# Changing a nanobody against a TIGR01741 family protein

The target is a TIGR01741 family protein from Staphylococcus epidermidis: MIFEEQVSKFYNEIANEVSGMIPDSWQNIYFKIYINDEGSEAFFFFTKNNNNKTYYSGDIPELYNVSSDIYIDLLIEVQEKFRKLRAIFKKENQEPWTSCEFDFTNKGKLNVSFGYIDWKKS

The starting nanobody, numbered sequentially like the target: QVQLQESGGGLVQAGGSLRLSCAASGTTLSTNRVGWYRQAPGKERELVAGIYNRVLTTYADSVKGRFTISRDNAKNTVYLQMNSLKPEDTAVYYCAVSDPAGGLSLDNVDYWGQGTQVTVSS

A model of the two together, with the target as the first chain:
């Protein structure tokens, strides 16, 4: 499988996993991850179809009466997918990114951008 | 072309158990959101249980601890295990599918099954 096909496969898997964390309808998802060799931090925001209000992913357990443990485990699984994606870039001699904005819509539009600033130092 | 077929309904005494099945064709249940709903005579249809991904499930308060939603991806089938049945559980039970961006509120359902009758006698 060529690099572009591997990346596209991971993008689809990540999108499916992130959308599966929202027990409600949604219109836009704005996912952000900071990642390096030692760890990662991630969160996202989403909008619903009925207004333009932005919801923070960390509020999902309280908003929807979802177990905090389930929410944390799902977020860890998404971060592991990004770590595997980052490893594919390393294998292709690409500079390993240290952040990713992974934004997508309920119409299948996806925008991905990478950052290279080490989030543990400015 | 999407078809959802419920089975496993019937007459059961209070305290008994039933297992409902929802087999799908024309769509893949593992990539969609699936709900079990019920409608008793003279009442509005209500969501009983939902599954948003492999581990994120939700339940109505009236059935929590007694009912379990699960999915068999190889058979493209979703189940509702109903234990400790009460006369109040008497209803037509429906399975339904929403796309990955849809919620499980009634307005967001894309496809409904035909329904299966569950009758719990005292």

All structures and outcomes here are computed predictions, and none has been confirmed by experiment.

Round 1. The binder changes R to N at position 33, Y to V at 52, L to V at 56 and N to D at 108, and scores far below the starting design. Originally, R33 hydrogen-bonds to the target backbone at S19, I22 and D24, Y52 rests against target P23, and L56 against M21, P23 and V66. The variant has no reliable pose; shortening all three side chains may remove too much support.

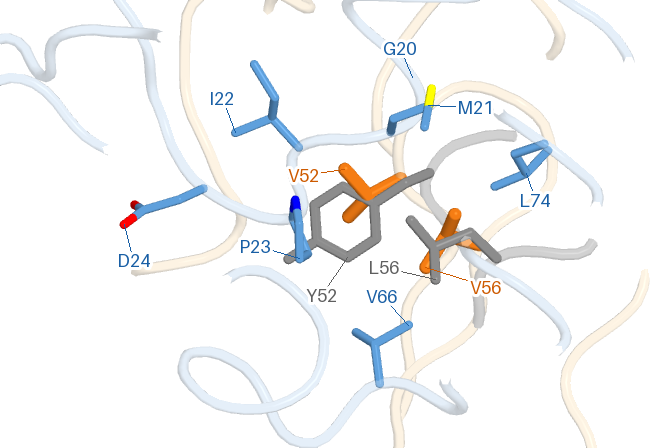
L56V and Y52V, overlaid on the earlier pose near target M21, P23 and V66, with old side chains gray, new ones orange and target residues blue. Dashes in these pictures mark polar contacts in a single prediction; a bond that most other predictions lack is treated as absent in the text.

Round 2. Changing Y to R at position 52 and R to M at 54 is predicted to be very harmful. The model cannot place this variant confidently. Methionine cannot keep R54's salt bridge to target E77, and arginine puts a charge beside the target's nonpolar P23, so either could be responsible.

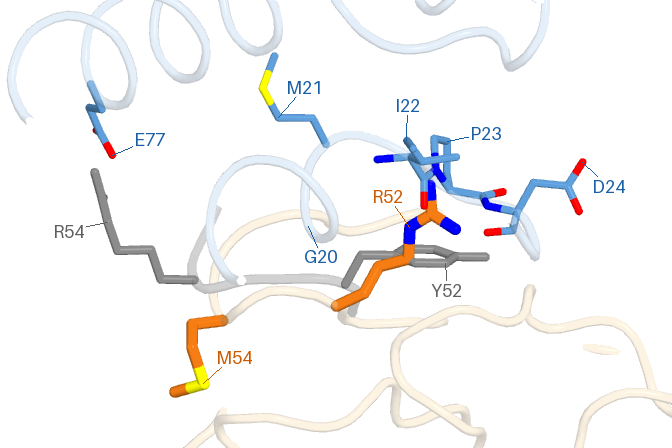
Y52R and R54M, overlaid on the earlier pose near target P23 and E77.

Round 3. With R to K at position 33 and P to L at 100, the modelled interaction gets stronger, and both changes are carried forward. K33 keeps arginine's hydrogen bonds to the target backbone. L100 retains the backbone hydrogen bond to target W26 and adds packing against N16 and S19, while binder T58 settles against target P23. The extra packing is a plausible reason, though neither change is tested alone.

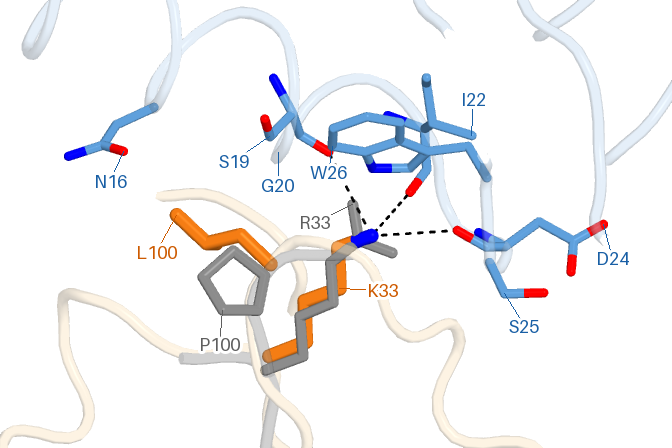
R33K and P100L among target N16, S19, I22, D24 and W26.

Round 4. A variant with L to I at position 56 and G to S at 103 scores far below the best design so far. I56 meets the same target residues as leucine, M21, P23, V66 and L74, and S103 presses on D24 and S25, which glycine only grazed. However, K33 loses its bond to target S19 and T58 its packing on P23, suggesting a shifted fit.

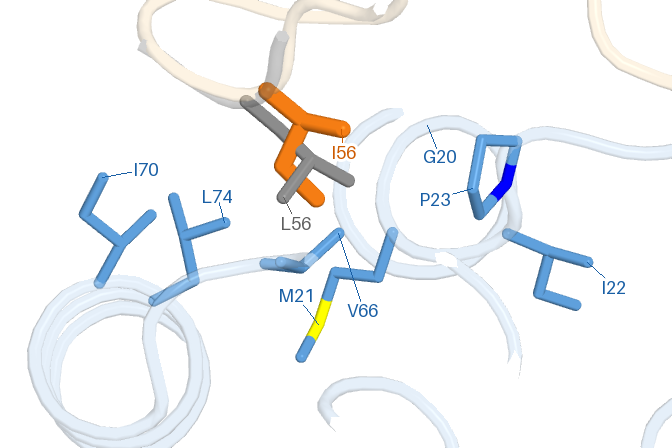
L56I beside target M21, P23, V66 and L74.

Round 5. The changes are N to R at position 53 and N to V at 108, and the modelled interaction gets much weaker. N53 lay against target G20 and L74, whereas N108 only brushed S25. No dependable pose emerges, perhaps because arginine is too long for the spot beside G20.

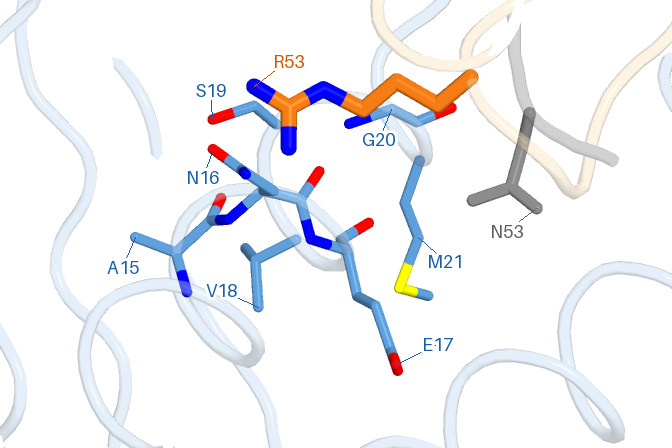
N53R, overlaid on the earlier pose near target S19, G20 and M21.

Round 6. Changing T to A at position 57, S to R at 105, N to E at 108 and V to L at 109 is predicted to be helpful, and all four stay. R105 forms a salt bridge with target D24 where serine had no lasting contact, and both R105 and E108 hydrogen-bond to target S25. Position 57 still only skims target V66, and 109 has no persistent contact. The new polar contacts may explain the gain, which comes despite losing K33's bond to S19 and T58's packing on P23.

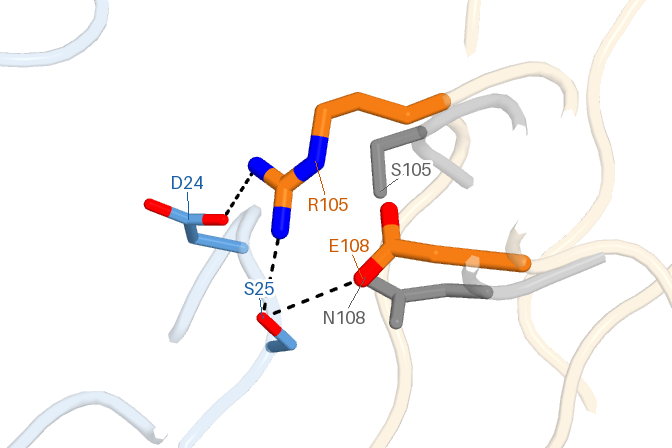
N108E and S105R beside target D24 and S25.

Round 7. The binder takes N to T at position 53, L to F at 56, T to R at 58 and G to I at 102, and scores well below the best design so far. Its placement is uncertain. N53 had hydrogen-bonded to the backbone of target G20, and L56 sat against M21, P23 and V66. Disturbing both while enlarging two residues at the rim leaves several possible causes.

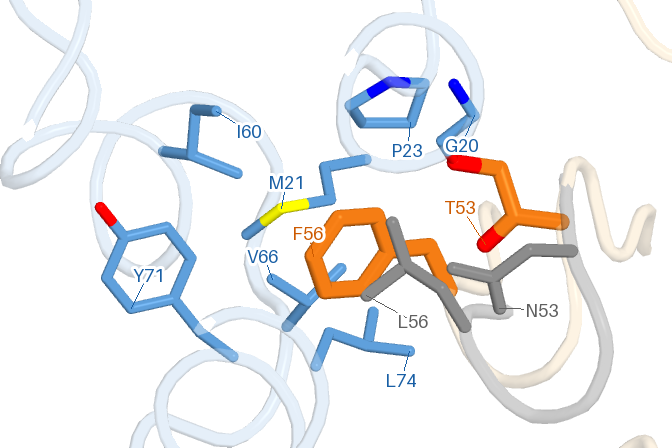
L56F and N53T near target G20, M21, P23 and V66.

Round 8. With Y to R at position 52 and L to I at 100, the modelled interaction weakens sharply. The variant yields no trustworthy pose. As in round 2, a charged side chain replaces the ring against target P23. Isoleucine also branches closer to the backbone than leucine, which might disturb the packing on target N16 and S19.

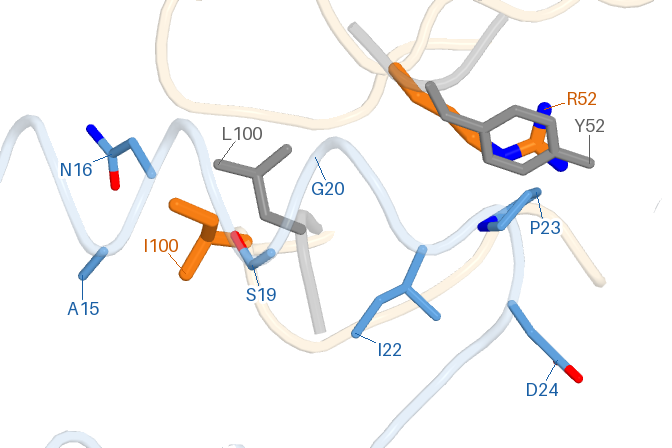
L100I and Y52R near target N16, S19 and P23.

Round 9. A variant with N to Y at position 32 and S to V at 98 scores above the best design so far and takes its place. Neither position touches the target consistently, before or after, and E108 loses its hydrogen bond to target S25. The contacts do not explain the gain; an effect on the binder's own loops is one possibility.

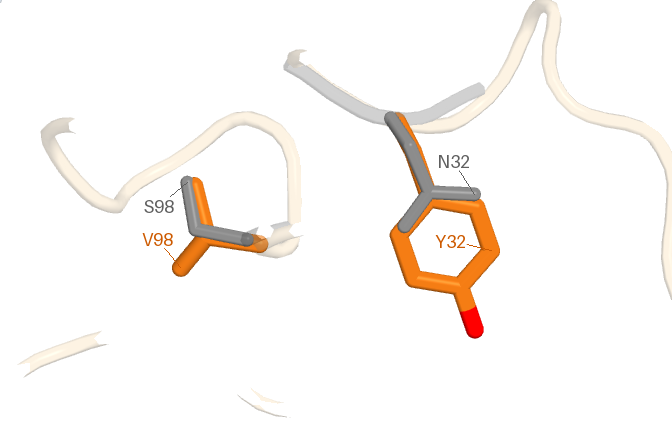
N32Y and S98V, with no target residue close enough to draw.

Round 10. Changing Y to F at position 52, L to I at 56, T to S at 58 and L to F at 100 is predicted to do considerable harm. F52 and I56 keep their predecessors' partners, while S58 loses threonine's faint contacts. F100 preserves the bond to target W26 and trades N16 for packing on target A15, S19, W26 and F104. Touching more residues does not ensure a better prediction, and the contacts identify no clear culprit.

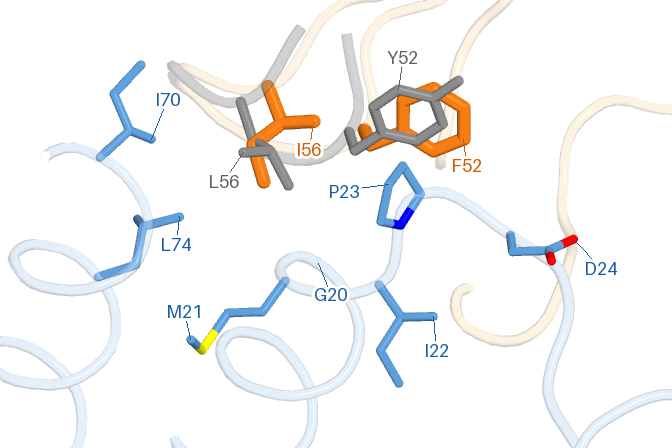
L56I and Y52F near target M21, P23 and L74.

Round 11. The changes Y to I at position 52 and G to S at 103 leave the modelled interaction much weaker. I52 touches target G20 as well as P23, and S103 again leans on D24 and S25. Meanwhile, L56 loses target P23 and L100 loses target N16. As in round 4, new contact at 103 accompanies losses elsewhere, hinting that serine nudges the binder out of position.

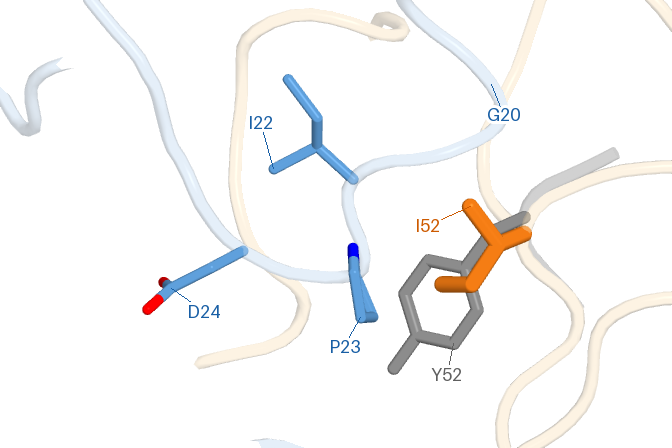
Y52I beside target G20 and P23.

Round 12. With Y to W at position 52 and G to L at 102, the binder scores far below the best design so far. The model finds no convincing arrangement. Tryptophan may be too broad for tyrosine's place against target P23, or leucine may crowd D24 and S25, which G102 only just reached.

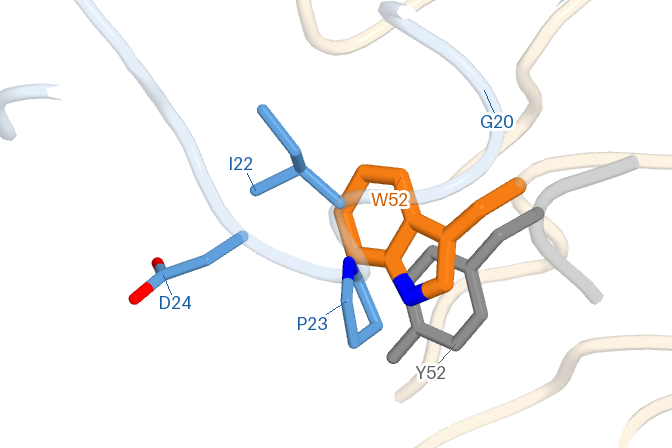
Y52W near target I22, P23 and D24.

Round 13. Changing A to I at position 101 and G to R at 103 is predicted to be strongly harmful. A101 made a backbone-to-backbone hydrogen bond with target W26 and nestled against W26 and N106. Such pairing needs a close approach, which larger side chains here could obstruct, but the variant's pose is too uncertain to tell.

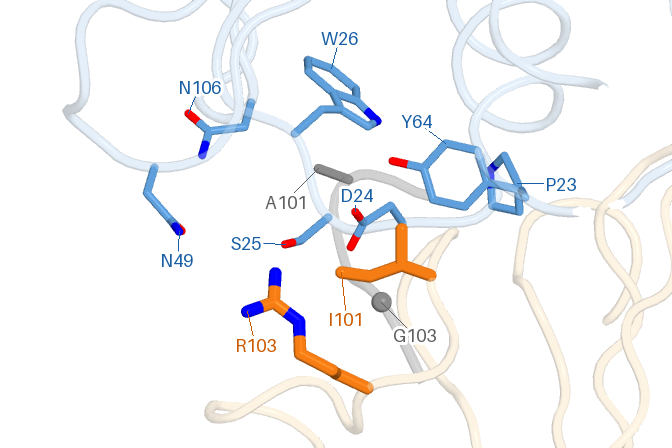
A101I and G103R, overlaid on the earlier pose near target D24, S25, W26 and N106.

Round 14. The binder changes L to I at position 56 and E to N at 108, and the modelled interaction gets far weaker. I56 keeps leucine's target partners, and position 108 gives up only a glancing contact with target S25. These contacts do not account for the drop. Since I56 also appears in rounds 4 and 10, its shape is a reasonable suspect.

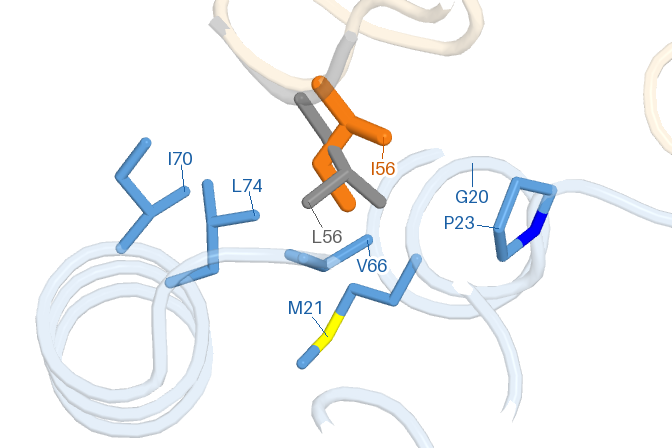
L56I among target M21, P23, V66 and L74.

Round 15. A variant with L to Q at position 100 and A to F at 101 scores far below the best design so far. Both backbone hydrogen bonds to target W26 disappear. Q100 bonds to target S19 instead, and F101 lies against target W26, N106 and G108. Binder E108 regains its bond to target S25, but K33 loses I22 and D24, and N53 loses G20. The larger ring may be prying the backbones apart.

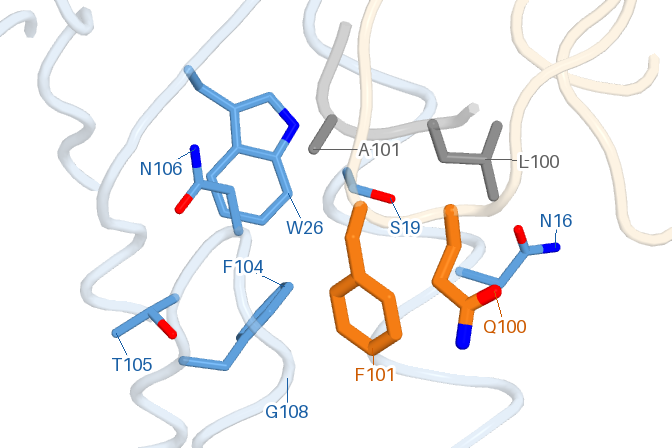
A101F and L100Q near target N16, S19, W26 and N106.

Round 16. Changing L to I at position 100 and G to Y at 103 is predicted to be very harmful. No reliable pose results. Isoleucine may suit the spot by target N16 less well than leucine, while tyrosine adds bulk beside target D24 and S25 and removes glycine's flexibility.

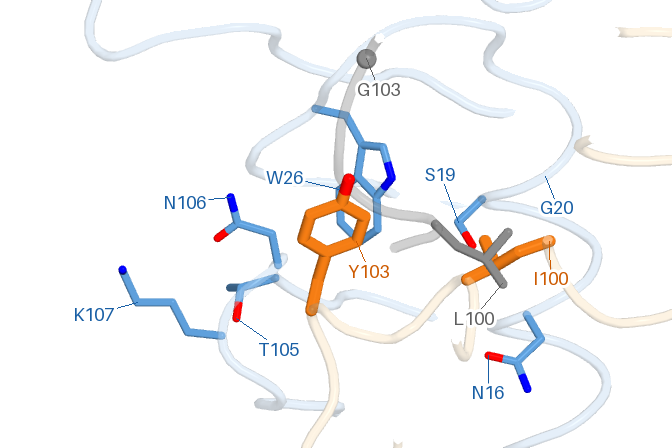
L100I and G103Y near target N16, S19 and W26.

Round 17. With L to I at position 56, L to F at 100, A to V at 101 and G to P at 102, the modelled interaction becomes much weaker. The binder cannot be placed with confidence. Besides altering the contact with target M21 and V66, these changes enlarge and stiffen the segment that paired with target W26, possibly preventing that pairing.

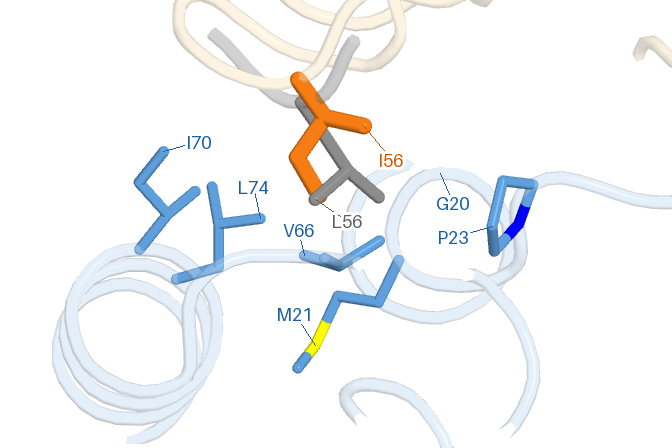
L56I near target M21, P23, V66 and L74.

The best design overall comes from round 9 and includes the changes from rounds 3 and 6. It scores far above the start, with a confidently predicted interface: QVQLQESGGGLVQAGGSLRLSCAASGTTLSTYKVGWYRQAPGKERELVAGIYNRVLATYADSVKGRFTISRDNAKNTVYLQMNSLKPEDTAVYYCAVVDLAGGLRLDELDYWGQGTQVTVSS

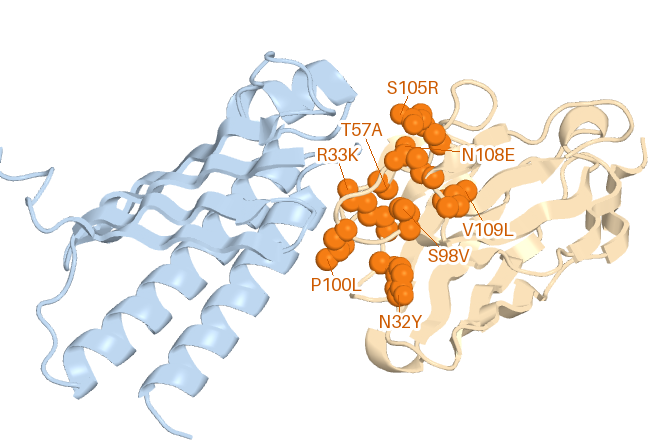
The final complex, with the target pale blue, the binder pale orange and side chains that differ from the start as orange spheres.

For this target, the predictions favor a binder that grips the backbone and covers the neighboring nonpolar patch. In CDR1, position 33 suits a long, positive hydrogen-bond donor, here lysine, for target I22 and D24. In CDR2, the favored set is Y52 against target P23, a compact N53 against G20 and L74, a positive R54 opposite E77, and nonpolar V55 and L56 covering M21, P23, V66, I70 and L74 between them.

In CDR3, the predictions favor leucine at 100 against target N16 and a small alanine at 101, both bonding through their backbones to target W26, followed by glycines at 102 and 103. R105 offers a charge complementary to target D24, although that salt bridge is not among the final model's main contacts.

The changes to avoid are replacing Y52 or L56, even with close relatives, and adding bulk at 101 to 103. Every such variant scores far below the design it came from, but each carries other changes too, so these preferences remain inferences.